The target was an Hpt domain-containing protein from Pseudovibrio, possibly a single domain of it: MTVQKMDWSHLDRVTFGDASLQKQVLTMFCDQARDFIEQLRVVNASDEAVTILHTLKGSSRGIGANDLADFVEEEEMRCLAGEMIRLDDLFAEIRVVCEIIEGKAAS

The starting binder was a 124-residue nanobody, numbered sequentially rather than by an antibody scheme: QVQLVESGGGLVQTGDSLRLSCAASGRSLSLYSMGWFRQAPGKERELVAAISSDGGIIYYADFAKGRFTISRDNAKNMLYLRMSSLKPEDTAVYYCAALGSFGPVLHPEDVDYWGQGTQVTVSS

Here is the predicted structure of the unmutated complex.
Amino acid sequence: MTVQKMDWSHLDRVTFGDASLQKQVLTMFCDQARDFIEQLRVVNASDEAVTILHTLKGSSRGIGANDLADFVEEEEMRCLAGEMIRLDDLFAEIRVVCEIIEGKAAS
Amino acid sequence: QVQLVESGGGLVQTGDSLRLSCAASGRSLSLYSMGWFRQAPGKERELVAAISSDGGIIYYADFAKGRFTISRDNAKNMLYLRMSSLKPEDTAVYYCAALGSFGPVLHPEDVDYWGQGTQVTVSS
Repeated sequence: MTVQKMDWSHLDRVTFGDASLQKQVLTMFCDQARDFIEQLRVVNASDEAVTILHTLKGSSRGIGANDLADFVEEEEMRCLAGEMIRLDDLFAEIRVVCEIIEGKAAS
Repeated sequence: QVQLVESGGGLVQTGDSLRLSCAASGRSLSLYSMGWFRQAPGKERELVAAISSDGGIIYYADFAKGRFTISRDNAKNMLYLRMSSLKPEDTAVYYCAALGSFGPVLHPEDVDYWGQGTQVTVSS
């Protein structure tokens, strides 16, 4: 059984099958997620960090990246408990998703 | 904690224009996508228009295309809907919606925060 990092049928449904909208949403996700990692390196264990993680979680689920969303949710809970965000692991998870997205967009 | 308050509704005539506003308070919504939904009596809430967190991605329902314009001002924590060429079928309660996501809010089940709504009534 192959682990799917992207639920493409979910993405198609929430974008109404509009390929142009889908491409814009996916491009925006990767750009904004990278910016969020930079912001999280500065803030830690704060309301700002929790807000950033909440939005990253919602964005990940919105594009169908459910494994990433689950990881972000765990980081959100760790941050609320005063624990350090595992930023290197989070960046690696985002990179996996965005490499899949970028490979798809090249076709 | 977040409050969304719509304004600008009212009774207008067919062919008129209205501008709806949504003021957000409690936190900055610059990281939130936002949208307008509407609900006519006896009907389900339906998407009117949605806009991404940075304002760069906009989606309109078919009935809104060419007549309605969504915009946002993140510095003022505001969302807008300019409606023109209004028709009696546009009569509904209009709701501001926000979702913690970069991409536009397209489905009511995904919304994190709803406003209380503003009534728009378009007479013949």

The site was mostly helical. Target Met28, Phe29, Phe36, Thr55, Leu56 and Ser59 surrounded Phe102 of the binder's CDR3 loop, while CDR2 lay against target Gln24, Val25 and Met28. Framework and CDR3 residues met Phe16 in a target loop. All structures and binding outcomes were computed, not measured. Substituted residues always belong to the binder.

## Design 1: position 31

The starting nanobody, as the current lead, received tyrosine in place of Leu31, which touched target Phe36. The binder was predicted to hold the target less firmly. Tyr31 added contacts with target Glu48, Thr51, Ile52 and Thr55, but losses elsewhere, at target Val14 and Phe16, may have outweighed them.

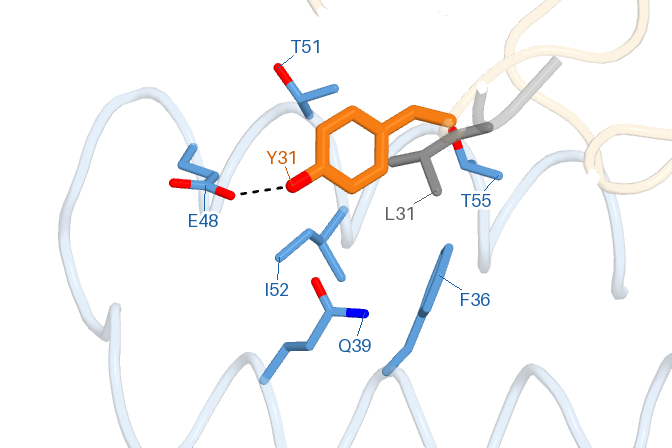
Tyrosine (orange) in place of Leu31 (gray), with target residues including Phe36, Glu48 and Thr55 in blue. Throughout, dashed lines are the polar contacts of just the one model drawn; the text follows the consensus of the predictions, so the two can differ.

## Design 2: position 102

Proline was put in place of Phe102, whose ring filled the largely hydrophobic pocket and whose backbone hydrogen-bonded to target Ser59. The modelled variant bound far less favorably than the current lead. It could not be positioned reliably, plausibly because proline lacks both the aromatic ring and a backbone NH.

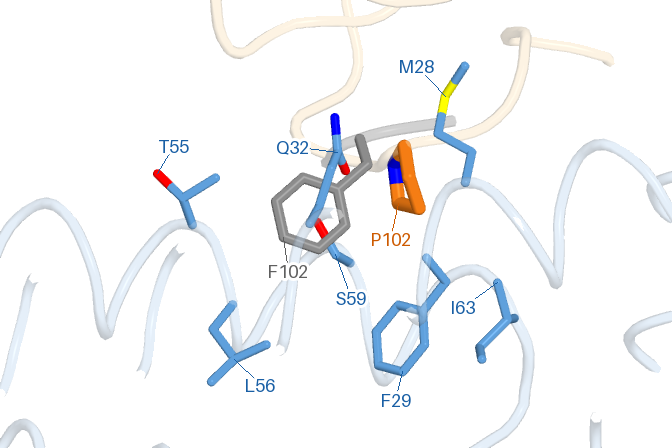
Proline in place of Phe102, with target Met28, Phe29 and Ser59.

## Design 3: position 32

Histidine went in place of Tyr32, which grazed target His54. The binder was expected to bind about as tightly as the current lead, which was retained. His32 met target Thr55, and gains and losses elsewhere apparently cancelled.

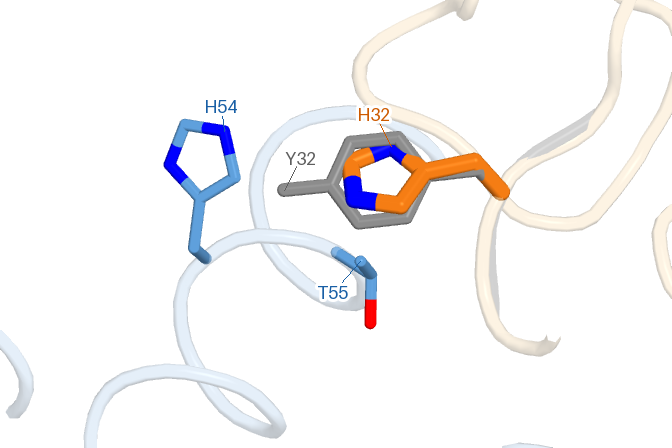
Histidine in place of Tyr32, with target His54 and Thr55.

## Design 4: positions 100 and 101

This design had glutamine in place of Gly100 and isoleucine in place of Ser101, both previously skimming target Thr55, Gly58 and Ser59. The pair impaired predicted binding. Gln100 hydrogen-bonded to target Thr51 and Thr55, but CDR3 lost contact with target Phe16 and a hydrogen bond to target His54, suggesting that the added bulk displaced the loop.

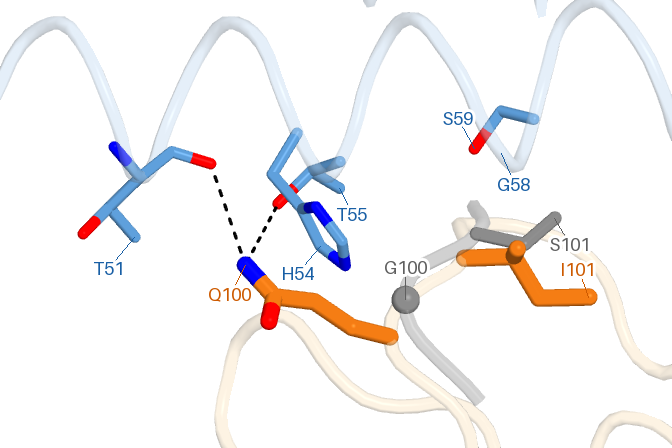
Glutamine and isoleucine in place of Gly100 and Ser101, with target Thr51, Thr55 and Ser59.

## Design 5: positions 57, 100 and 106

The substitutions were valine in place of Ile57, asparagine in place of Gly100 and isoleucine in place of Leu106. The original residues lay by target Val25, Thr55 and Phe16, respectively. According to the model, binding likely diminished greatly. Asn100 hydrogen-bonded to target Thr55, but Val57 no longer reached target Val25 and Ile106 made no stable contact. Lost hydrophobic packing was a plausible cause.

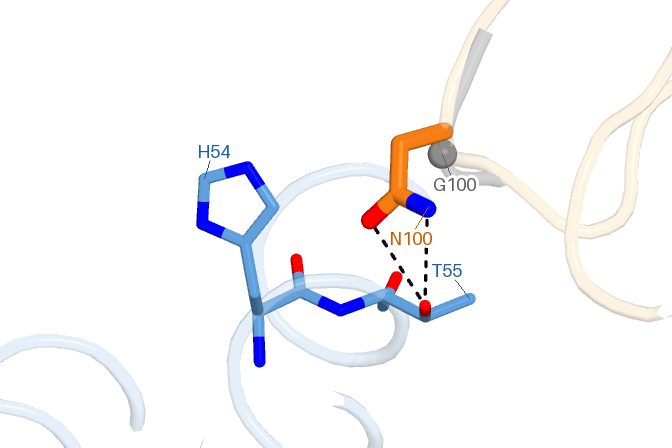
Asparagine in place of Gly100, with target His54 and Thr55.

## Design 6: positions 31, 52 and 57

Binding was evaluated for phenylalanine in place of Leu31, alanine in place of Ser52 and valine in place of Ile57. The leucine had touched target Phe36, and the other two target Met28. The combination hurt predicted binding severely. No dependable arrangement emerged, leaving the cause unresolved.

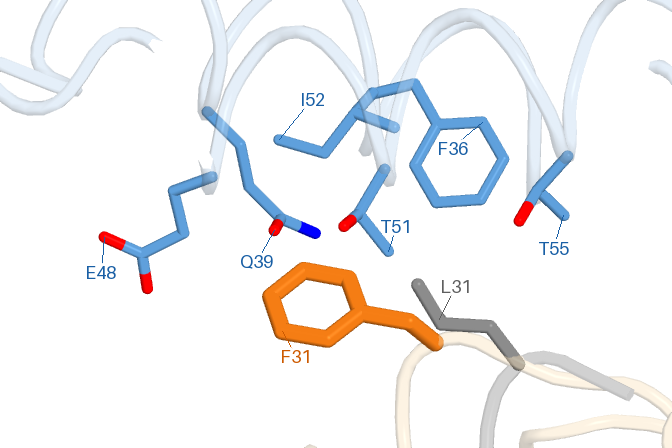
Phenylalanine in place of Leu31, with target Phe36, Thr51 and Ile52.

## Design 7: position 31

With histidine in place of Leu31, the neighbor of target Phe36, the binder was predicted to hold the target less firmly. His31 kept that contact, so the contacts did not explain the decline.

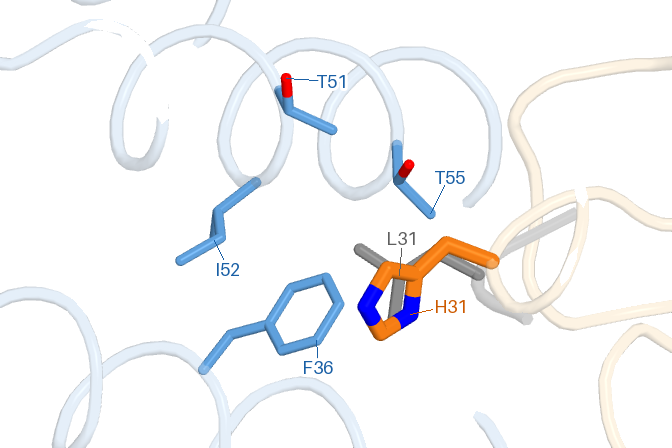
Histidine in place of Leu31, with target Phe36 and Ile52.

## Design 8: positions 31 and 99

Tyrosine in place of Leu31, beside target Phe36, was paired with lysine in place of Leu99, which had no stable contact. The modelled variant bound more favorably and became the current lead. Tyr31 again hydrogen-bonded to target Glu48 and Thr55, while Lys99 only brushed target Gly58. Binder Ser101 gained contact with target Ser59, and binder His107 a hydrogen bond to the backbone of target Arg13. Since tyrosine alone had been unfavorable, the lysine made the difference, perhaps by repositioning CDR3.

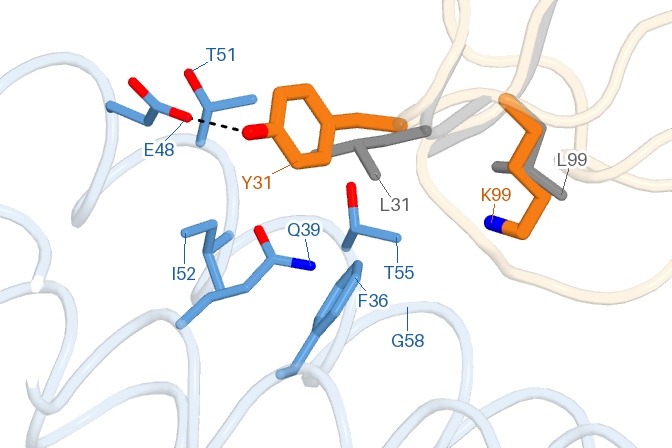
Tyrosine and lysine in place of Leu31 and Leu99, with target Phe36, Glu48 and Gly58.

## Design 9: positions 53, 102 and 103

This design carried methionine in place of Ser53, tyrosine in place of the pocket-filling Phe102 and valine in place of Gly103. The serine and glycine had grazed target Met28. The binder was expected to bind far less tightly than the current lead. Met53 and Val103 found new contacts, but Tyr102 lost target Ala33, Thr55 and Leu56. The pocket may have tolerated a hydroxyl poorly, although that change was not isolated.

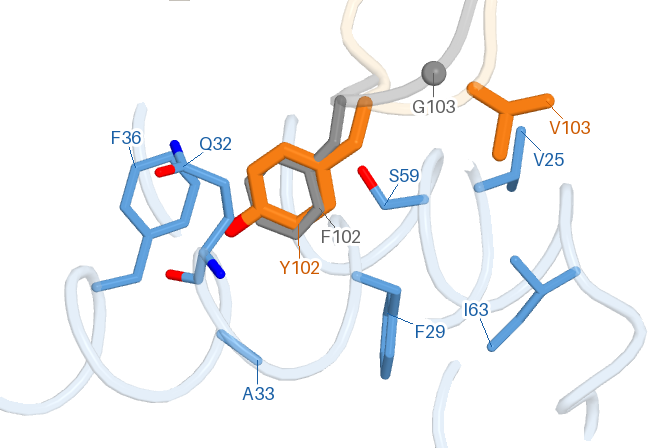
Tyrosine and valine in place of Phe102 and Gly103, with target Val25, Phe29 and Phe36.

## Design 10: positions 31, 57 and 102

Phenylalanine went in place of Tyr31, valine in place of Ile57 and leucine in place of Phe102. The old residues' partners included target Glu48, Val25 and Phe29, respectively. The set sharply impaired predicted binding. All those contacts disappeared, and Leu102 also missed target Met28 and Leu56, suggesting an underfilled pocket as one cause.

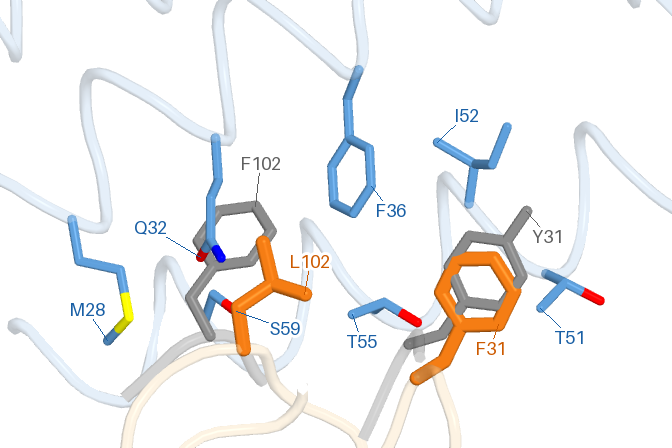
Leucine and phenylalanine in place of Phe102 and Tyr31, with target Gln32, Phe36 and Thr55.

## Design 11: positions 54 and 102

Tyrosine in place of Asp54, which touched target Met28, accompanied leucine in place of Phe102 in the pocket. The model indicated that binding likely fell steeply. Tyr54 met target Gln32 instead, and Leu102 again failed to reach target Phe29, Ala33 and Leu56, consistent with a need for the larger ring.

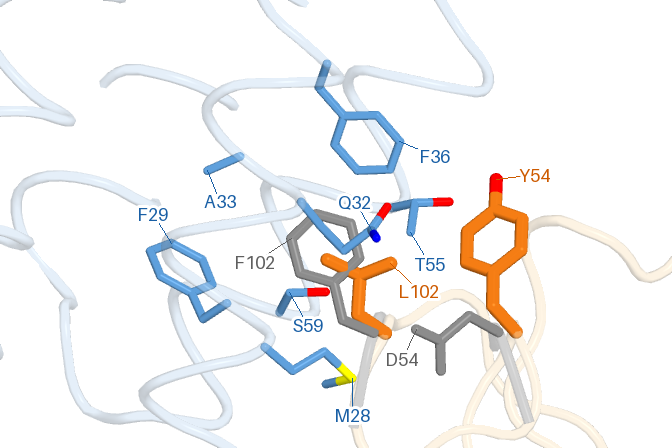
Leucine and tyrosine in place of Phe102 and Asp54, with target Met28, Phe29 and Gln32.

## Design 12: position 100

Binding was evaluated for alanine in place of Gly100, which lightly touched target His54, Thr55, Gly58 and Ser59. The substitution helped predicted binding and joined the current lead. Contacts were unchanged. A methyl group may have steadied the loop without the bulk of glutamine or asparagine.

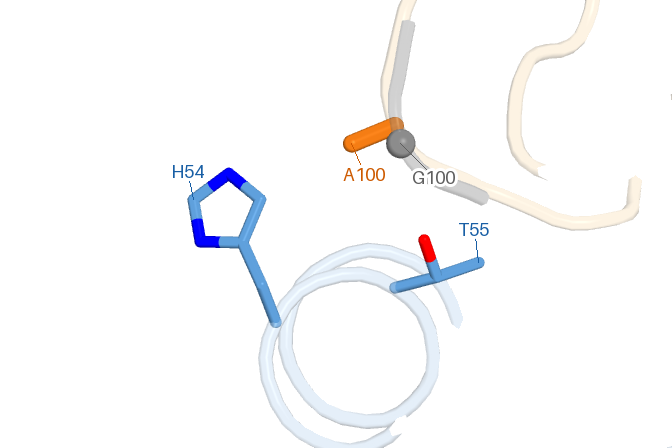
Alanine in place of Gly100, with target His54 and Thr55.

## Design 13: positions 56 and 99

Serine went in place of Gly56, which grazed target Gln24, and leucine in place of Lys99, which now had no stable contact. The binder was predicted to hold the target less firmly. Neither new residue made close contact, and CDR3 lost interactions with target Arg13, Thr15 and Ser59. This fitted an indirect role for the lysine, though the serine could have contributed.

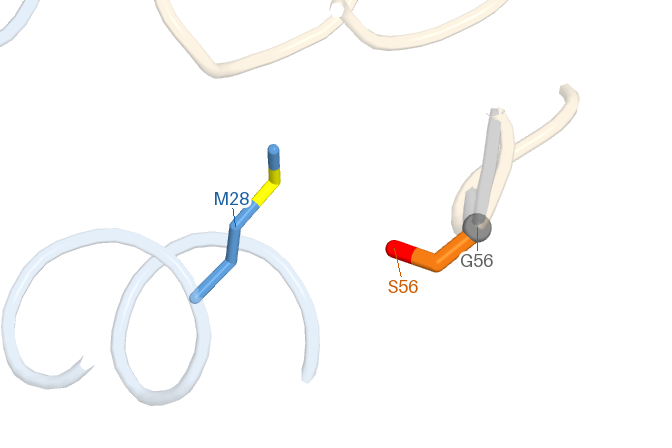
Serine in place of Gly56, with target Met28.

## Design 14: positions 27 and 107

This design had lysine in place of Arg27 and aspartate in place of His107. The arginine had formed a salt bridge with target Asp47 and a hydrogen bond to target Thr51, and the histidine had engaged target Arg13, Val14 and Phe16. The modelled variant bound less favorably than the current lead. Neither replacement stayed in contact, and either loss could have been responsible.

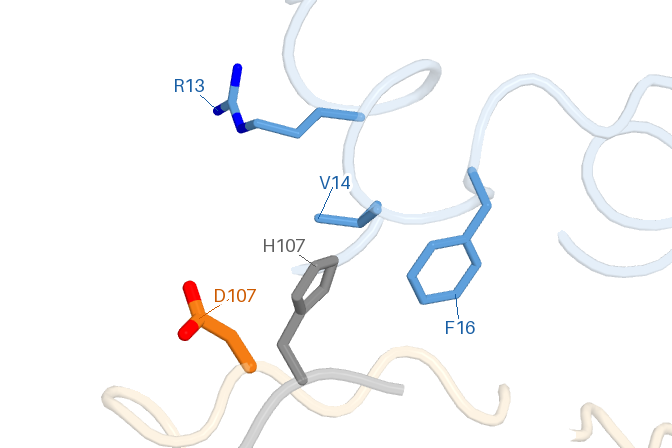
Aspartate in place of His107, with target Arg13, Val14 and Phe16.

## Design 15: position 106

Tyrosine was put in place of Leu106, which rested against target Thr15 and Phe16. The binder was expected to bind far less tightly. Tyr106 traded target Thr15 for Leu21, and binder His107 lost its hydrogen bond to target Arg13. The larger ring probably shifted this part of CDR3.

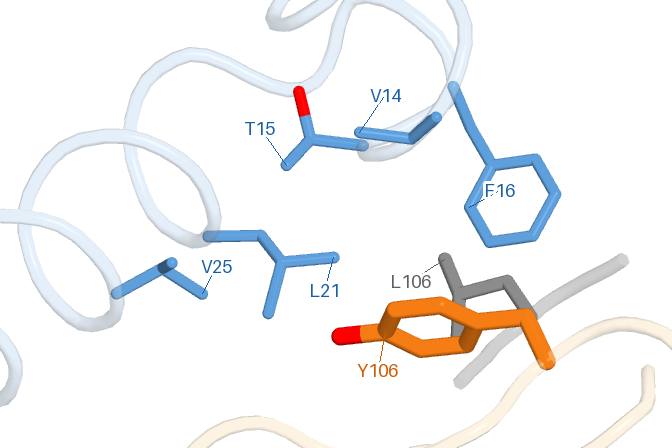
Tyrosine in place of Leu106, with target Thr15, Phe16 and Leu21.

## Design 16: positions 56, 103 and 107

The substitutions were serine in place of Gly56, valine in place of Gly103 and proline in place of His107. The glycines had brushed target Gln24 and Met28, respectively, and the histidine had engaged target Arg13, Val14 and Phe16. Together they improved predicted binding and entered the current lead. Val103 nestled against target Val25 and Met28, while binder Val105 and Pro107 met target Val14. This hydrophobic packing, with a new hydrogen bond from binder Ser101 to target Ser59, may have outweighed the lost bonds to target Arg13 and Thr55. No single substitution could be credited.

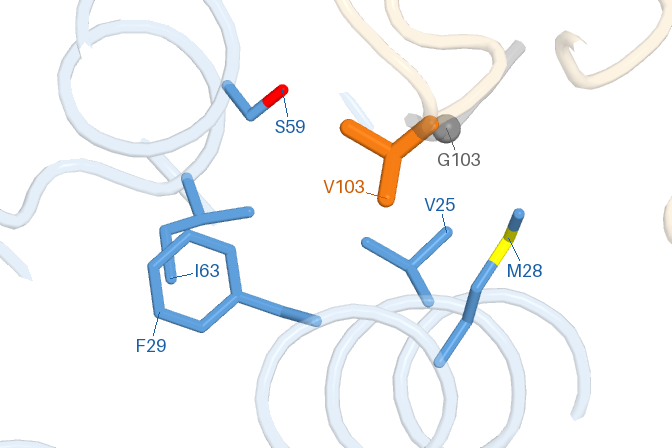
Valine in place of Gly103, with target Val25, Met28 and Phe29.

## Design 17: position 52

Alanine went in place of Ser52, which touched target Met28. By the model's account, this likely had little effect on binding, and it was not retained. Ala52 kept the contact, suggesting that the hydroxyl was dispensable.

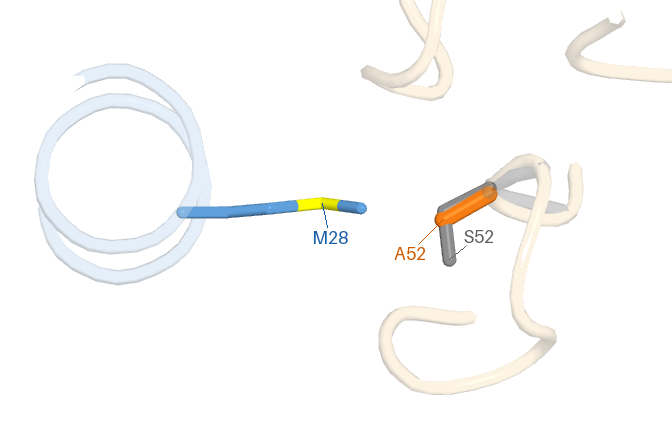
Alanine in place of Ser52, with target Met28.

## Design 18: positions 31 and 103

Binding was evaluated for leucine in place of Tyr31 and histidine in place of Val103. The tyrosine had covered target Phe36, Thr51, Ile52 and Thr55, and the valine target Val25 and Met28. The pair neither helped nor hurt predicted binding appreciably, and the current lead stood. Leu31 covered the same patch, while His103 left target Met28 and hydrogen-bonded to the backbone of target Ser59. Gains and losses may have balanced.

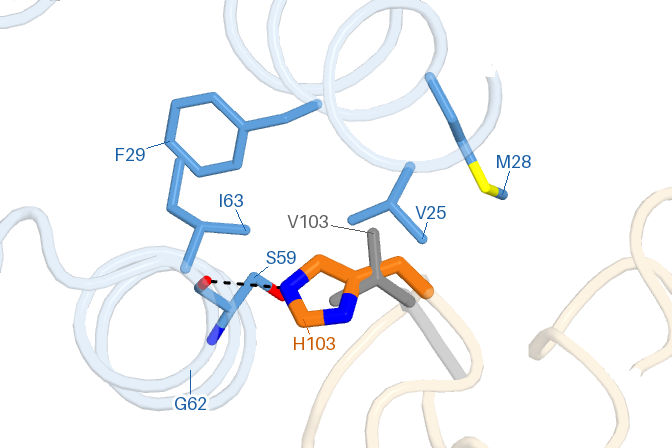
Histidine in place of Val103, with target Val25, Ser59 and Ile63.

## What the predictions favored

Design 16 was the best overall, with far better predicted binding than the start. It carried Tyr31, Ser56, Lys99, Ala100, Val103 and Pro107, and its interface was modelled with confidence: QVQLVESGGGLVQTGDSLRLSCAASGRSLSYYSMGWFRQAPGKERELVAAISSDGSIIYYADFAKGRFTISRDNAKNMLYLRMSSLKPEDTAVYYCAAKASFVPVLPPEDVDYWGQGTQVTVSS

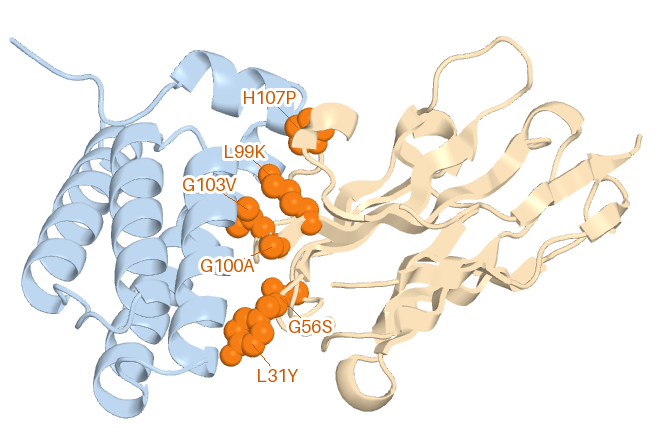
The final complex, with the target pale blue, the binder pale orange and side chains differing from the start as orange spheres.

Above all, the predictions favored phenylalanine at binder position 102, in the pocket lined by target Met28, Phe29, Phe36 and Leu56. Every design with proline, leucine or tyrosine there fared far worse, although only proline was tested alone. Around it they favored hydrophobic cover: binder Tyr31 by target Phe36 (leucine also served), binder Ile57 and Val103 on target Met28, binder Leu47 and Tyr59 on target Phe16, and binder Val105 and Pro107 on target Val14.

Within CDR3 they also favored lysine at 99, a small alanine at 100, serine at 101 and leucine at 106, possibly for the loop's placement. They argued against tyrosine at 106 and, from combined substitutions only, against larger amides at 100 or aspartate at 107. New hydrogen bonds often brought no predicted gain when packing against target Val14 or Phe16 was lost.